Mutating an antibody Fv against a glutathione transferase

The target, a glutathione transferase from Protostomia (possibly a single domain): MEYKFYYFPGRGLGEIARQIFALAGVHYEDIRVTQDKWPEIKPLMPFEQMPVLEVDGQQIPQSLAIARYLARKYGILI

The starting Fv: VH: QVQLQQSGTELKKPGASVKISCKATGYSITDYTFEWIKQRPGHGLEWIGEIDLSKDTINYNENFKGKATFTANTSSNTVYMQLSSLTSEDSAVYYCARSLYGFPPQYWGQGTLVTVSA VL: DIVMTQSQKFMSTSVGDRVSVTCKASQNVGYYLAWYQEKPGQSPKTLIYSATRRFSGVPDRFTGSASGTDFTLTITNVQSEDLAEYFCQQRRSLPYTFGGGTKLEIK

Folding the sequences together gives this model.
Amino acid sequence: MEYKFYYFPGRGLGEIARQIFALAGVHYEDIRVTQDKWPEIKPLMPFEQMPVLEVDGQQIPQSLAIARYLARKYGILI
Amino acid sequence: QVQLQQSGTELKKPGASVKISCKATGYSITDYTFEWIKQRPGHGLEWIGEIDLSKDTINYNENFKGKATFTANTSSNTVYMQLSSLTSEDSAVYYCARSLYGFPPQYWGQGTLVTVSA
Amino acid sequence: DIVMTQSQKFMSTSVGDRVSVTCKASQNVGYYLAWYQEKPGQSPKTLIYSATRRFSGVPDRFTGSASGTDFTLTITNVQSEDLAEYFCQQRRSLPYTFGGGTKLEIK
Repeated sequence: MEYKFYYFPGRGLGEIARQIFALAGVHYEDIRVTQDKWPEIKPLMPFEQMPVLEVDGQQIPQSLAIARYLARKYGILI
Repeated sequence: QVQLQQSGTELKKPGASVKISCKATGYSITDYTFEWIKQRPGHGLEWIGEIDLSKDTINYNENFKGKATFTANTSSNTVYMQLSSLTSEDSAVYYCARSLYGFPPQYWGQGTLVTVSA
Repeated sequence: DIVMTQSQKFMSTSVGDRVSVTCKASQNVGYYLAWYQEKPGQSPKTLIYSATRRFSGVPDRFTGSASGTDFTLTITNVQSEDLAEYFCQQRRSLPYTFGGGTKLEIK
């Protein structure tokens, strides 16, 4: 599984997913989209929002859905 | 307008080299990845490689190592590809393209025709 | 290198039709697959990224799909401006290889 996680550089809605990756010891690429690049990237995201998790290139939107997916996959109660 | 402007047509003899420029306007090249693509008539598209200026990394297709060299000049906001030891096999249209954050290129240059003949 | 095969080099269709351009990867590339359109006299343009997602400004009559290593670009309600060559490209592993292309003719 190749994971890429797209969010802004700061903490926020993406922090739950980052914590699950850390707890599971799973490698992911942390892609920090800066505010000045967001207008170009926004149309390429599901629902034009972040966070987005790519799993082998397939986009999964919305922070709670991402957290639920990862928690289920790696057996972590959240 | 055109966000990536490539240098013009090149007519070269075998054994020479050529340096193709790709000038960006409206943004700094240091934030992006630039990819180079070769198109020969009847052979489709071939990925030459990429220069990622945000990470300071360069990746060449093994088939182009020793043939292609990528450089950049941030003060002129231009990326370059040099092709060395030209042969007729190097006759093609060469594209630069700009990508960001792992997505496929968002913008393509207009192409540069290189013709190599004796 | 991962070989991308577009088995049909030429296809002919009519305005209003549905056409499917296929692409097969020699090994698993996940959803790291892009489709490009090259119209006569123009630079290539990205149509599809992540195998199934339309790039900005691409009409919704263009649809990408994936099944294992088989990828399809489907064009519904074909328009005369869809006259182009279509390329797939895997973007999972370096070098990011293209398929051989499919030229679509519109009657």

The target's site spanned helical residues such as K37, E40, I41 and L44, strand residues such as Y6, E29 and I31, and loop residues such as E2, D56 and G57. All structures and outcomes here were computed, not measured. Numbering runs sequentially along each chain; antibody residues are marked VH or VL, and unmarked ones belong to the target. Each variant was built on, and compared with, the incumbent, the best design so far.

1. Together, VH F103M and VL R92P hurt predicted binding. In CDR-H3, VH F103 had nestled against Y6, I41, L44 and M45, whereas methionine reached only Y6 and L44. Proline in CDR-L3 gave up the salt bridge to E2. Either loss could have been responsible, and the starting design stayed the incumbent.

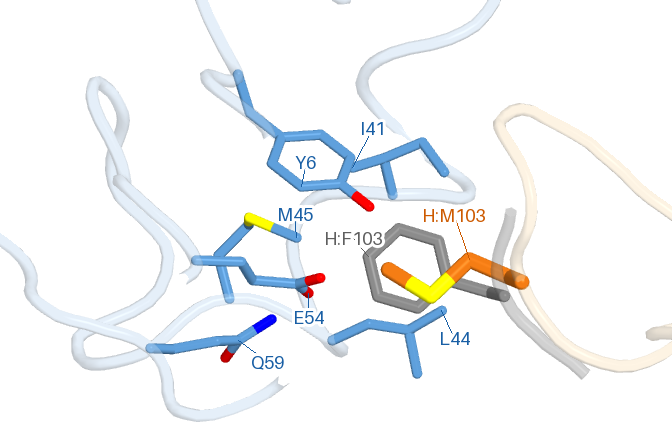
VH F103M near target Y6, I41, L44 and M45, with the old side chain gray, the new one orange and target residues blue. The close-ups each come from a single predicted structure, whose polar contacts are dashed; only those that persist from model to model count as bonds in the text.

2. Following VH L100M, the modelled complex was less stable. This CDR-H3 leucine had lain against K37 and I41; methionine kept I41 but traded K37 for E40. The branched, less flexible leucine probably fitted this helix face better, and it was retained.

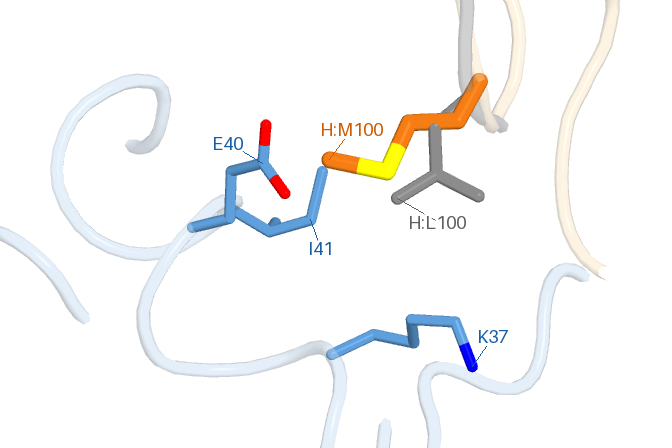
VH L100M near target K37, E40 and I41.

3. With VL Y32N in CDR-L1, binding rose, per the model. Tyrosine had touched E2, K4, D56 and G57 and hydrogen-bonded to the G57 backbone. The smaller asparagine made only a hydrogen bond to the D56 backbone, so the contacts did not readily explain the gain. This variant became the incumbent.

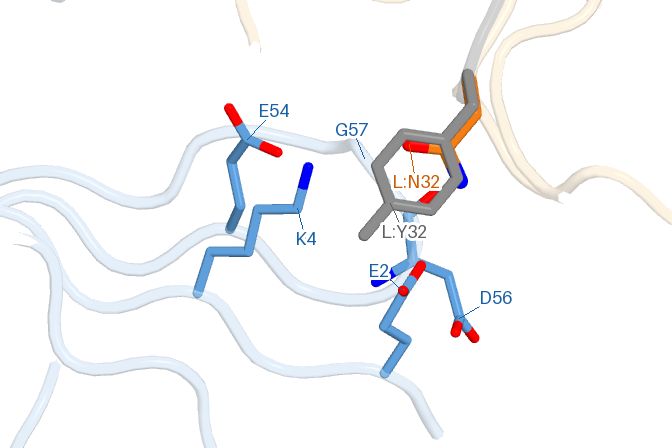
VL Y32N near target E2, K4, D56 and G57.

4. With VH R98G, predicted affinity fell. The CDR-H3 arginine had formed a salt bridge with E40, which glycine could not reach. VH Y32 and VH Y107 picked up hydrogen bonds to E40, but these neutral partners apparently did not replace the charge pair, and VL N32 lost its bond to D56. Arginine stayed.

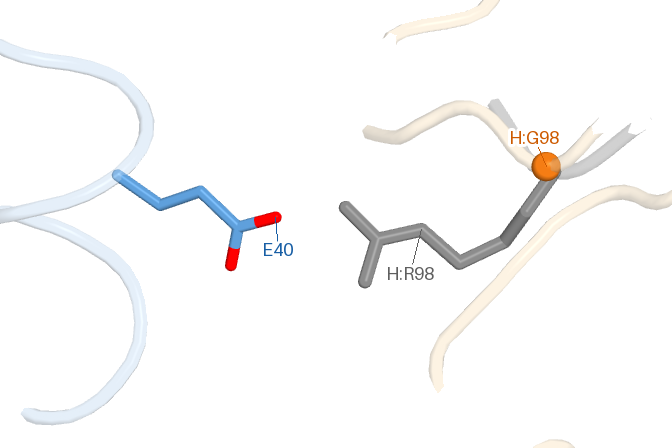
VH R98G near target E40.

5. After VL Y49E, the Fv was predicted to hold the target far more loosely than the incumbent did. The framework tyrosine had rested on L44 and hydrogen-bonded to its backbone. Glutamate only grazed L44 and Q59, although VL R53 took up a bond to the L44 backbone. A carboxylate probably suited this spot poorly, being unable to cover a leucine or donate a hydrogen bond. It was discarded.

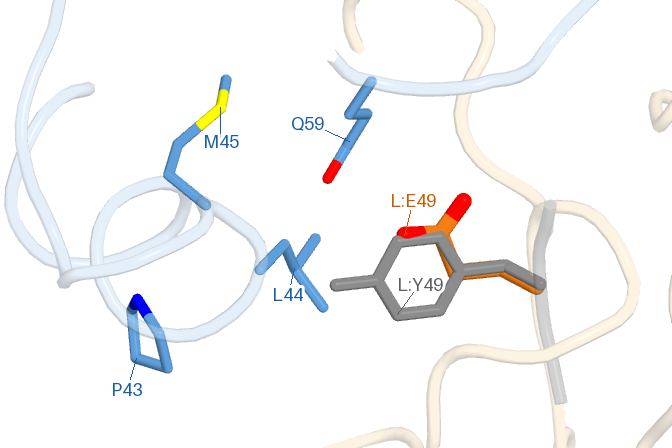
VL Y49E near target L44 and Q59.

6. Combining VL Y49H with VL F55A strengthened the computed interaction. Histidine, also a ring and a donor, preserved both the packing and the backbone bond at L44. Alanine in CDR-L2 largely withdrew from L44, while VH Q106 settled against it and VL S56 met P43. VL N32 and VL S50 lost their bonds to the target backbone. Neither mutation could be credited alone, and both entered the incumbent.

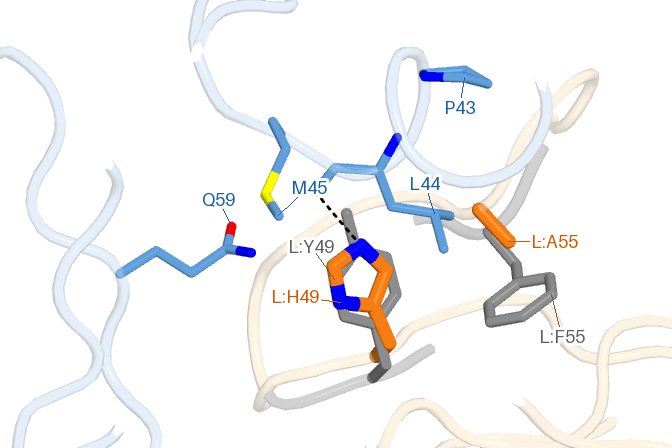
VL Y49H and VL F55A near target P43, L44, M45 and Q59.

7. The combination of VH L100N, VH G102N and VL R53Q badly hurt predicted binding. The original residues had, respectively, leaned on K37 and I41, brushed K4, and lain against P46 while hydrogen-bonding to Q59. The variant could not be placed reliably on the target, so its contacts and the cause remained uncertain. It was dropped.

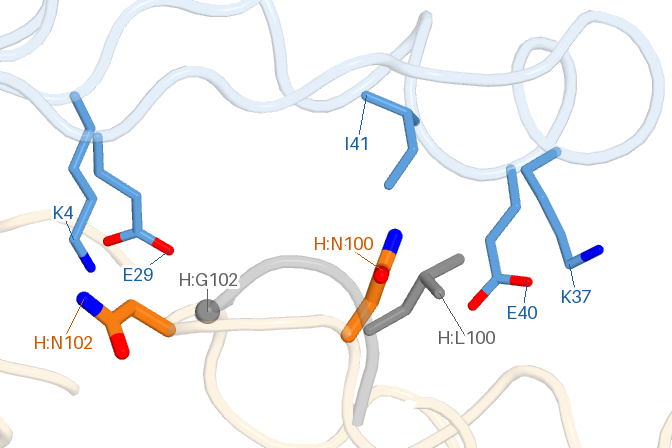
VH L100N and VH G102N, overlaid on the earlier design's pose, near target K4, E29, K37 and I41.

8. Following VH D31M and VH G102K, the complex was computed to be less stable. In CDR-H1, methionine still touched K37 and removed a like-charge approach to D36, but forfeited the salt bridge to K37. Lysine in CDR-H3 met K4 and formed a salt bridge with E29. That new charge pair may not have repaid the lost one, or the lost flexibility of glycine. The incumbent stood.

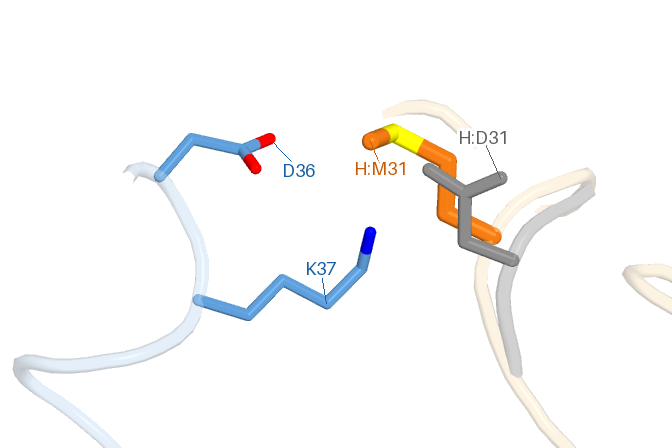
VH D31M near target D36 and K37.

9. When VH Y101L was tried with VL H49Y, modelled binding dropped. Leucine in CDR-H3 kept the backbone hydrogen bond to Y6 and the packing on I31, V33 and I41, but lost K37 and the bond to the T34 backbone. VL Y49 engaged L44 as histidine had. The missing hydroxyl and reach of VH Y101 were plausible causes, though not isolated. Neither mutation was kept.

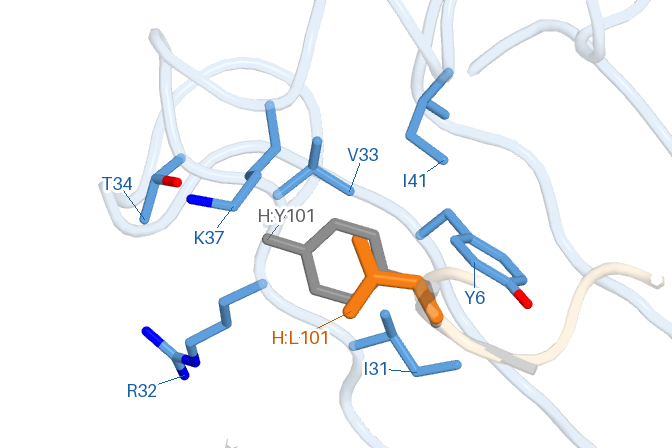
VH Y101L near target Y6, I31, V33, T34, K37 and I41.

10. With VL Y31E and VL R92S, predicted affinity fell sharply. Glutamate in CDR-L1 retained the main-chain bond to D56 and the contacts with G57 and Q58, while serine lost the salt bridge to E2. Adding a negative charge and removing a positive one probably clashed with this acidic part of the target. The pair was rejected.

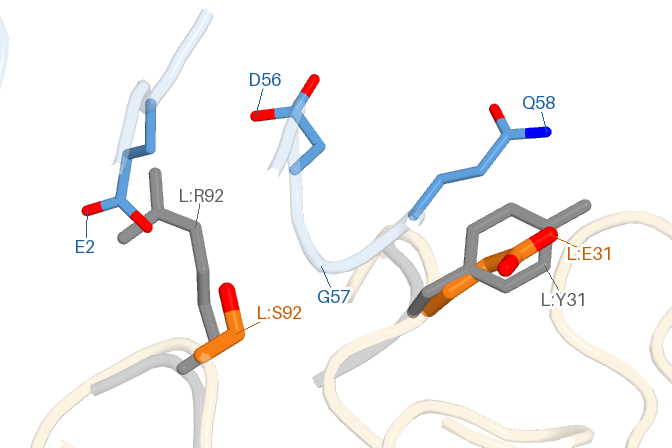
VL Y31E and VL R92S near target E2, D56, G57 and Q58.

11. After VH L100R and VL A55E, the modelled grip was much looser than the incumbent's. Arginine left I41 and placed its positive charge beside K37, and VH Y101 lost its bond to T34. Glutamate, like alanine, scarcely reached L44. Repulsion and lost hydrophobic packing were likely contributors, and neither mutation was carried forward.

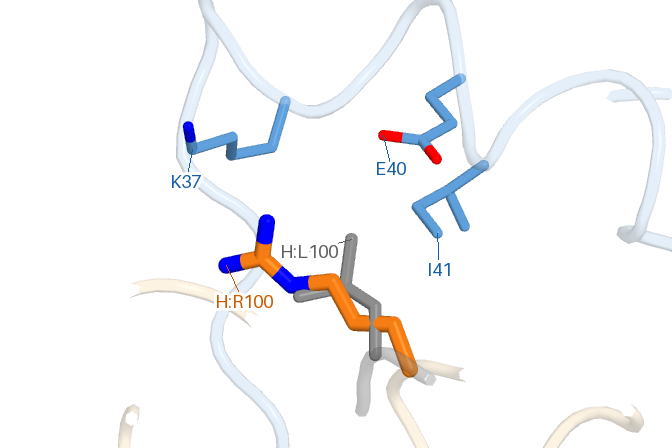
VH L100R near target K37, E40 and I41.

12. VH D56G, VL N32Y and VL H49Y together greatly weakened the predicted interaction. Position VH 56, in CDR-H2, had no lasting target contact before or after. VL Y32 regained K4, D56 and G57, which asparagine had at most skimmed, and VL Y49 kept the hold on L44. The contacts explained little, but the result echoed variant 3: more contact at VL 32 did not mean a better design. The incumbent remained.

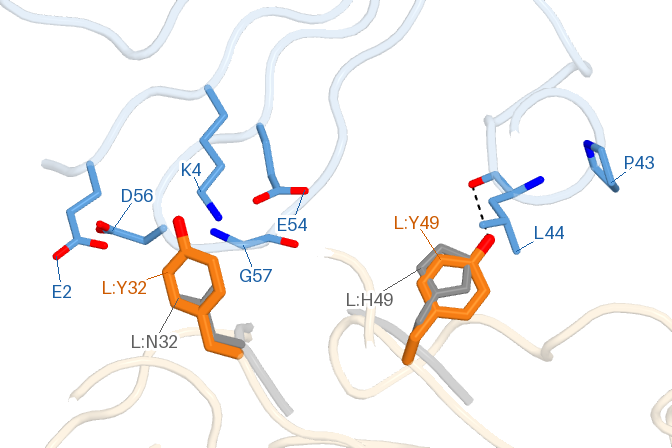
VL N32Y and VL H49Y near target K4, L44, D56 and G57.

13. Pairing VH D31W with VH Y101M severely hurt computed binding. Tryptophan lay against K37 without a salt bridge. Methionine kept the tyrosine's packing and the backbone bond to Y6, but had no hydroxyl for T34. VL H49 also lost its bond to L44. Hydrophobic bulk seemed a poor substitute for these polar links, and both mutations were dropped.

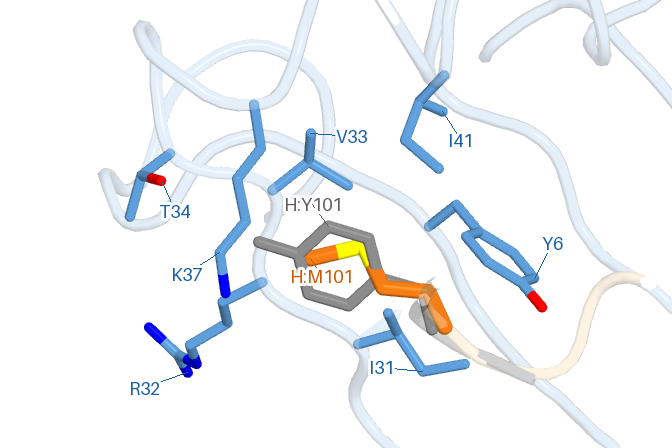
VH Y101M near target Y6, I31, V33, T34, K37 and I41.

14. Following VH L100H, VH Y107R and VL S50I, the predicted complex was far less stable. Histidine kept K37 but lost I41. Arginine in CDR-H3 gained a salt bridge to E40, and isoleucine in CDR-L2 pressed on G57 and Q59, while VL R53 lost its bond to Q59. The new contacts apparently did not offset the losses, so the variant was set aside.

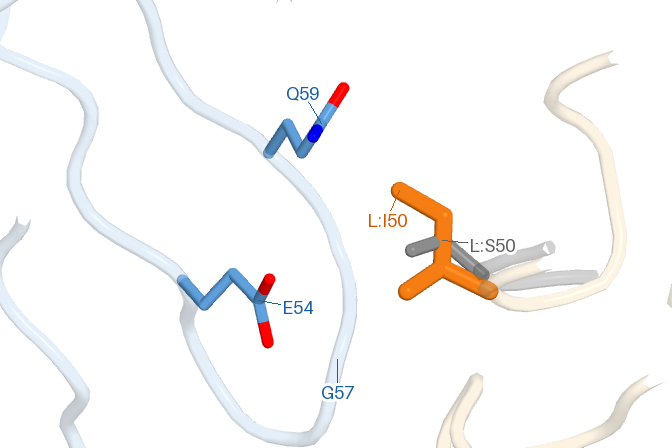
VL S50I near target E54, G57 and Q59.

15. With VL G30H, VL S56W and VL L94N, binding rose in the model. Histidine in CDR-L1 rested on D56, which glycine had barely reached. In CDR-L2, serine had touched only P43; tryptophan spread across E40, P43 and L44 and hydrogen-bonded to the E40 backbone. Position VL 94, in CDR-L3, stayed out of steady contact, and VL S50 recovered its bond to G57. The broad indole ring was a plausible contributor, but was not tested alone. All three mutations were kept.

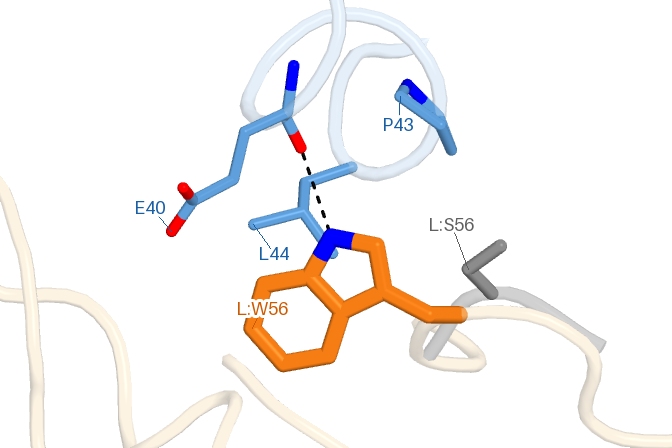
VL S56W near target E40, P43 and L44.

Variant 15 was the best design overall, predicted to bind far better than the start. It carried VL G30H, Y32N, Y49H, F55A, S56W and L94N, with VH unchanged.

The final Fv: VH: QVQLQQSGTELKKPGASVKISCKATGYSITDYTFEWIKQRPGHGLEWIGEIDLSKDTINYNENFKGKATFTANTSSNTVYMQLSSLTSEDSAVYYCARSLYGFPPQYWGQGTLVTVSA VL: DIVMTQSQKFMSTSVGDRVSVTCKASQNVHYNLAWYQEKPGQSPKTLIHSATRRAWGVPDRFTGSASGTDFTLTITNVQSEDLAEYFCQQRRSNPYTFGGGTKLEIK

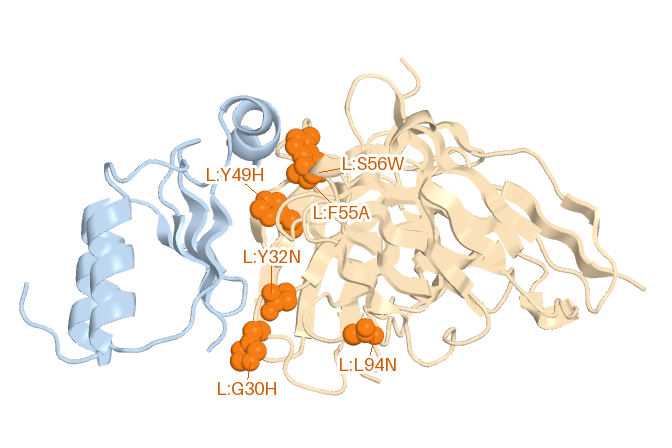
The whole final complex, with the target pale blue, the Fv pale orange and side chains that differ from the start as orange spheres.

On this target, the predictions favored a hydrophobic CDR-H3 core: leucine at VH 100 against K37 and I41, tyrosine at VH 101 across I31, V33 and I41 with a hydroxyl for T34, and phenylalanine at VH 103 among Y6, I41, L44 and M45. Around it they favored complementary charges, with VH D31 facing K37, VH R98 facing E40 and VL R92 facing E2 and D56. The salt bridge from VH K55 to E29 was present at the start and the end but was never tested.

Near L44, the favored design had a hydrogen-bonding ring at VL 49, a small residue at VL 55 and a large aromatic at VL 56. Along the D56 loop it had VL H30 and VL Y31, with asparagine preferred to tyrosine at VL 32. Many of these preferences came from combined mutations and remained tentative. The predictions argued against acids at VL 49 or beside D56, against replacing VH L100, especially with a positive charge near K37, and against assuming that extra contacts would improve a design.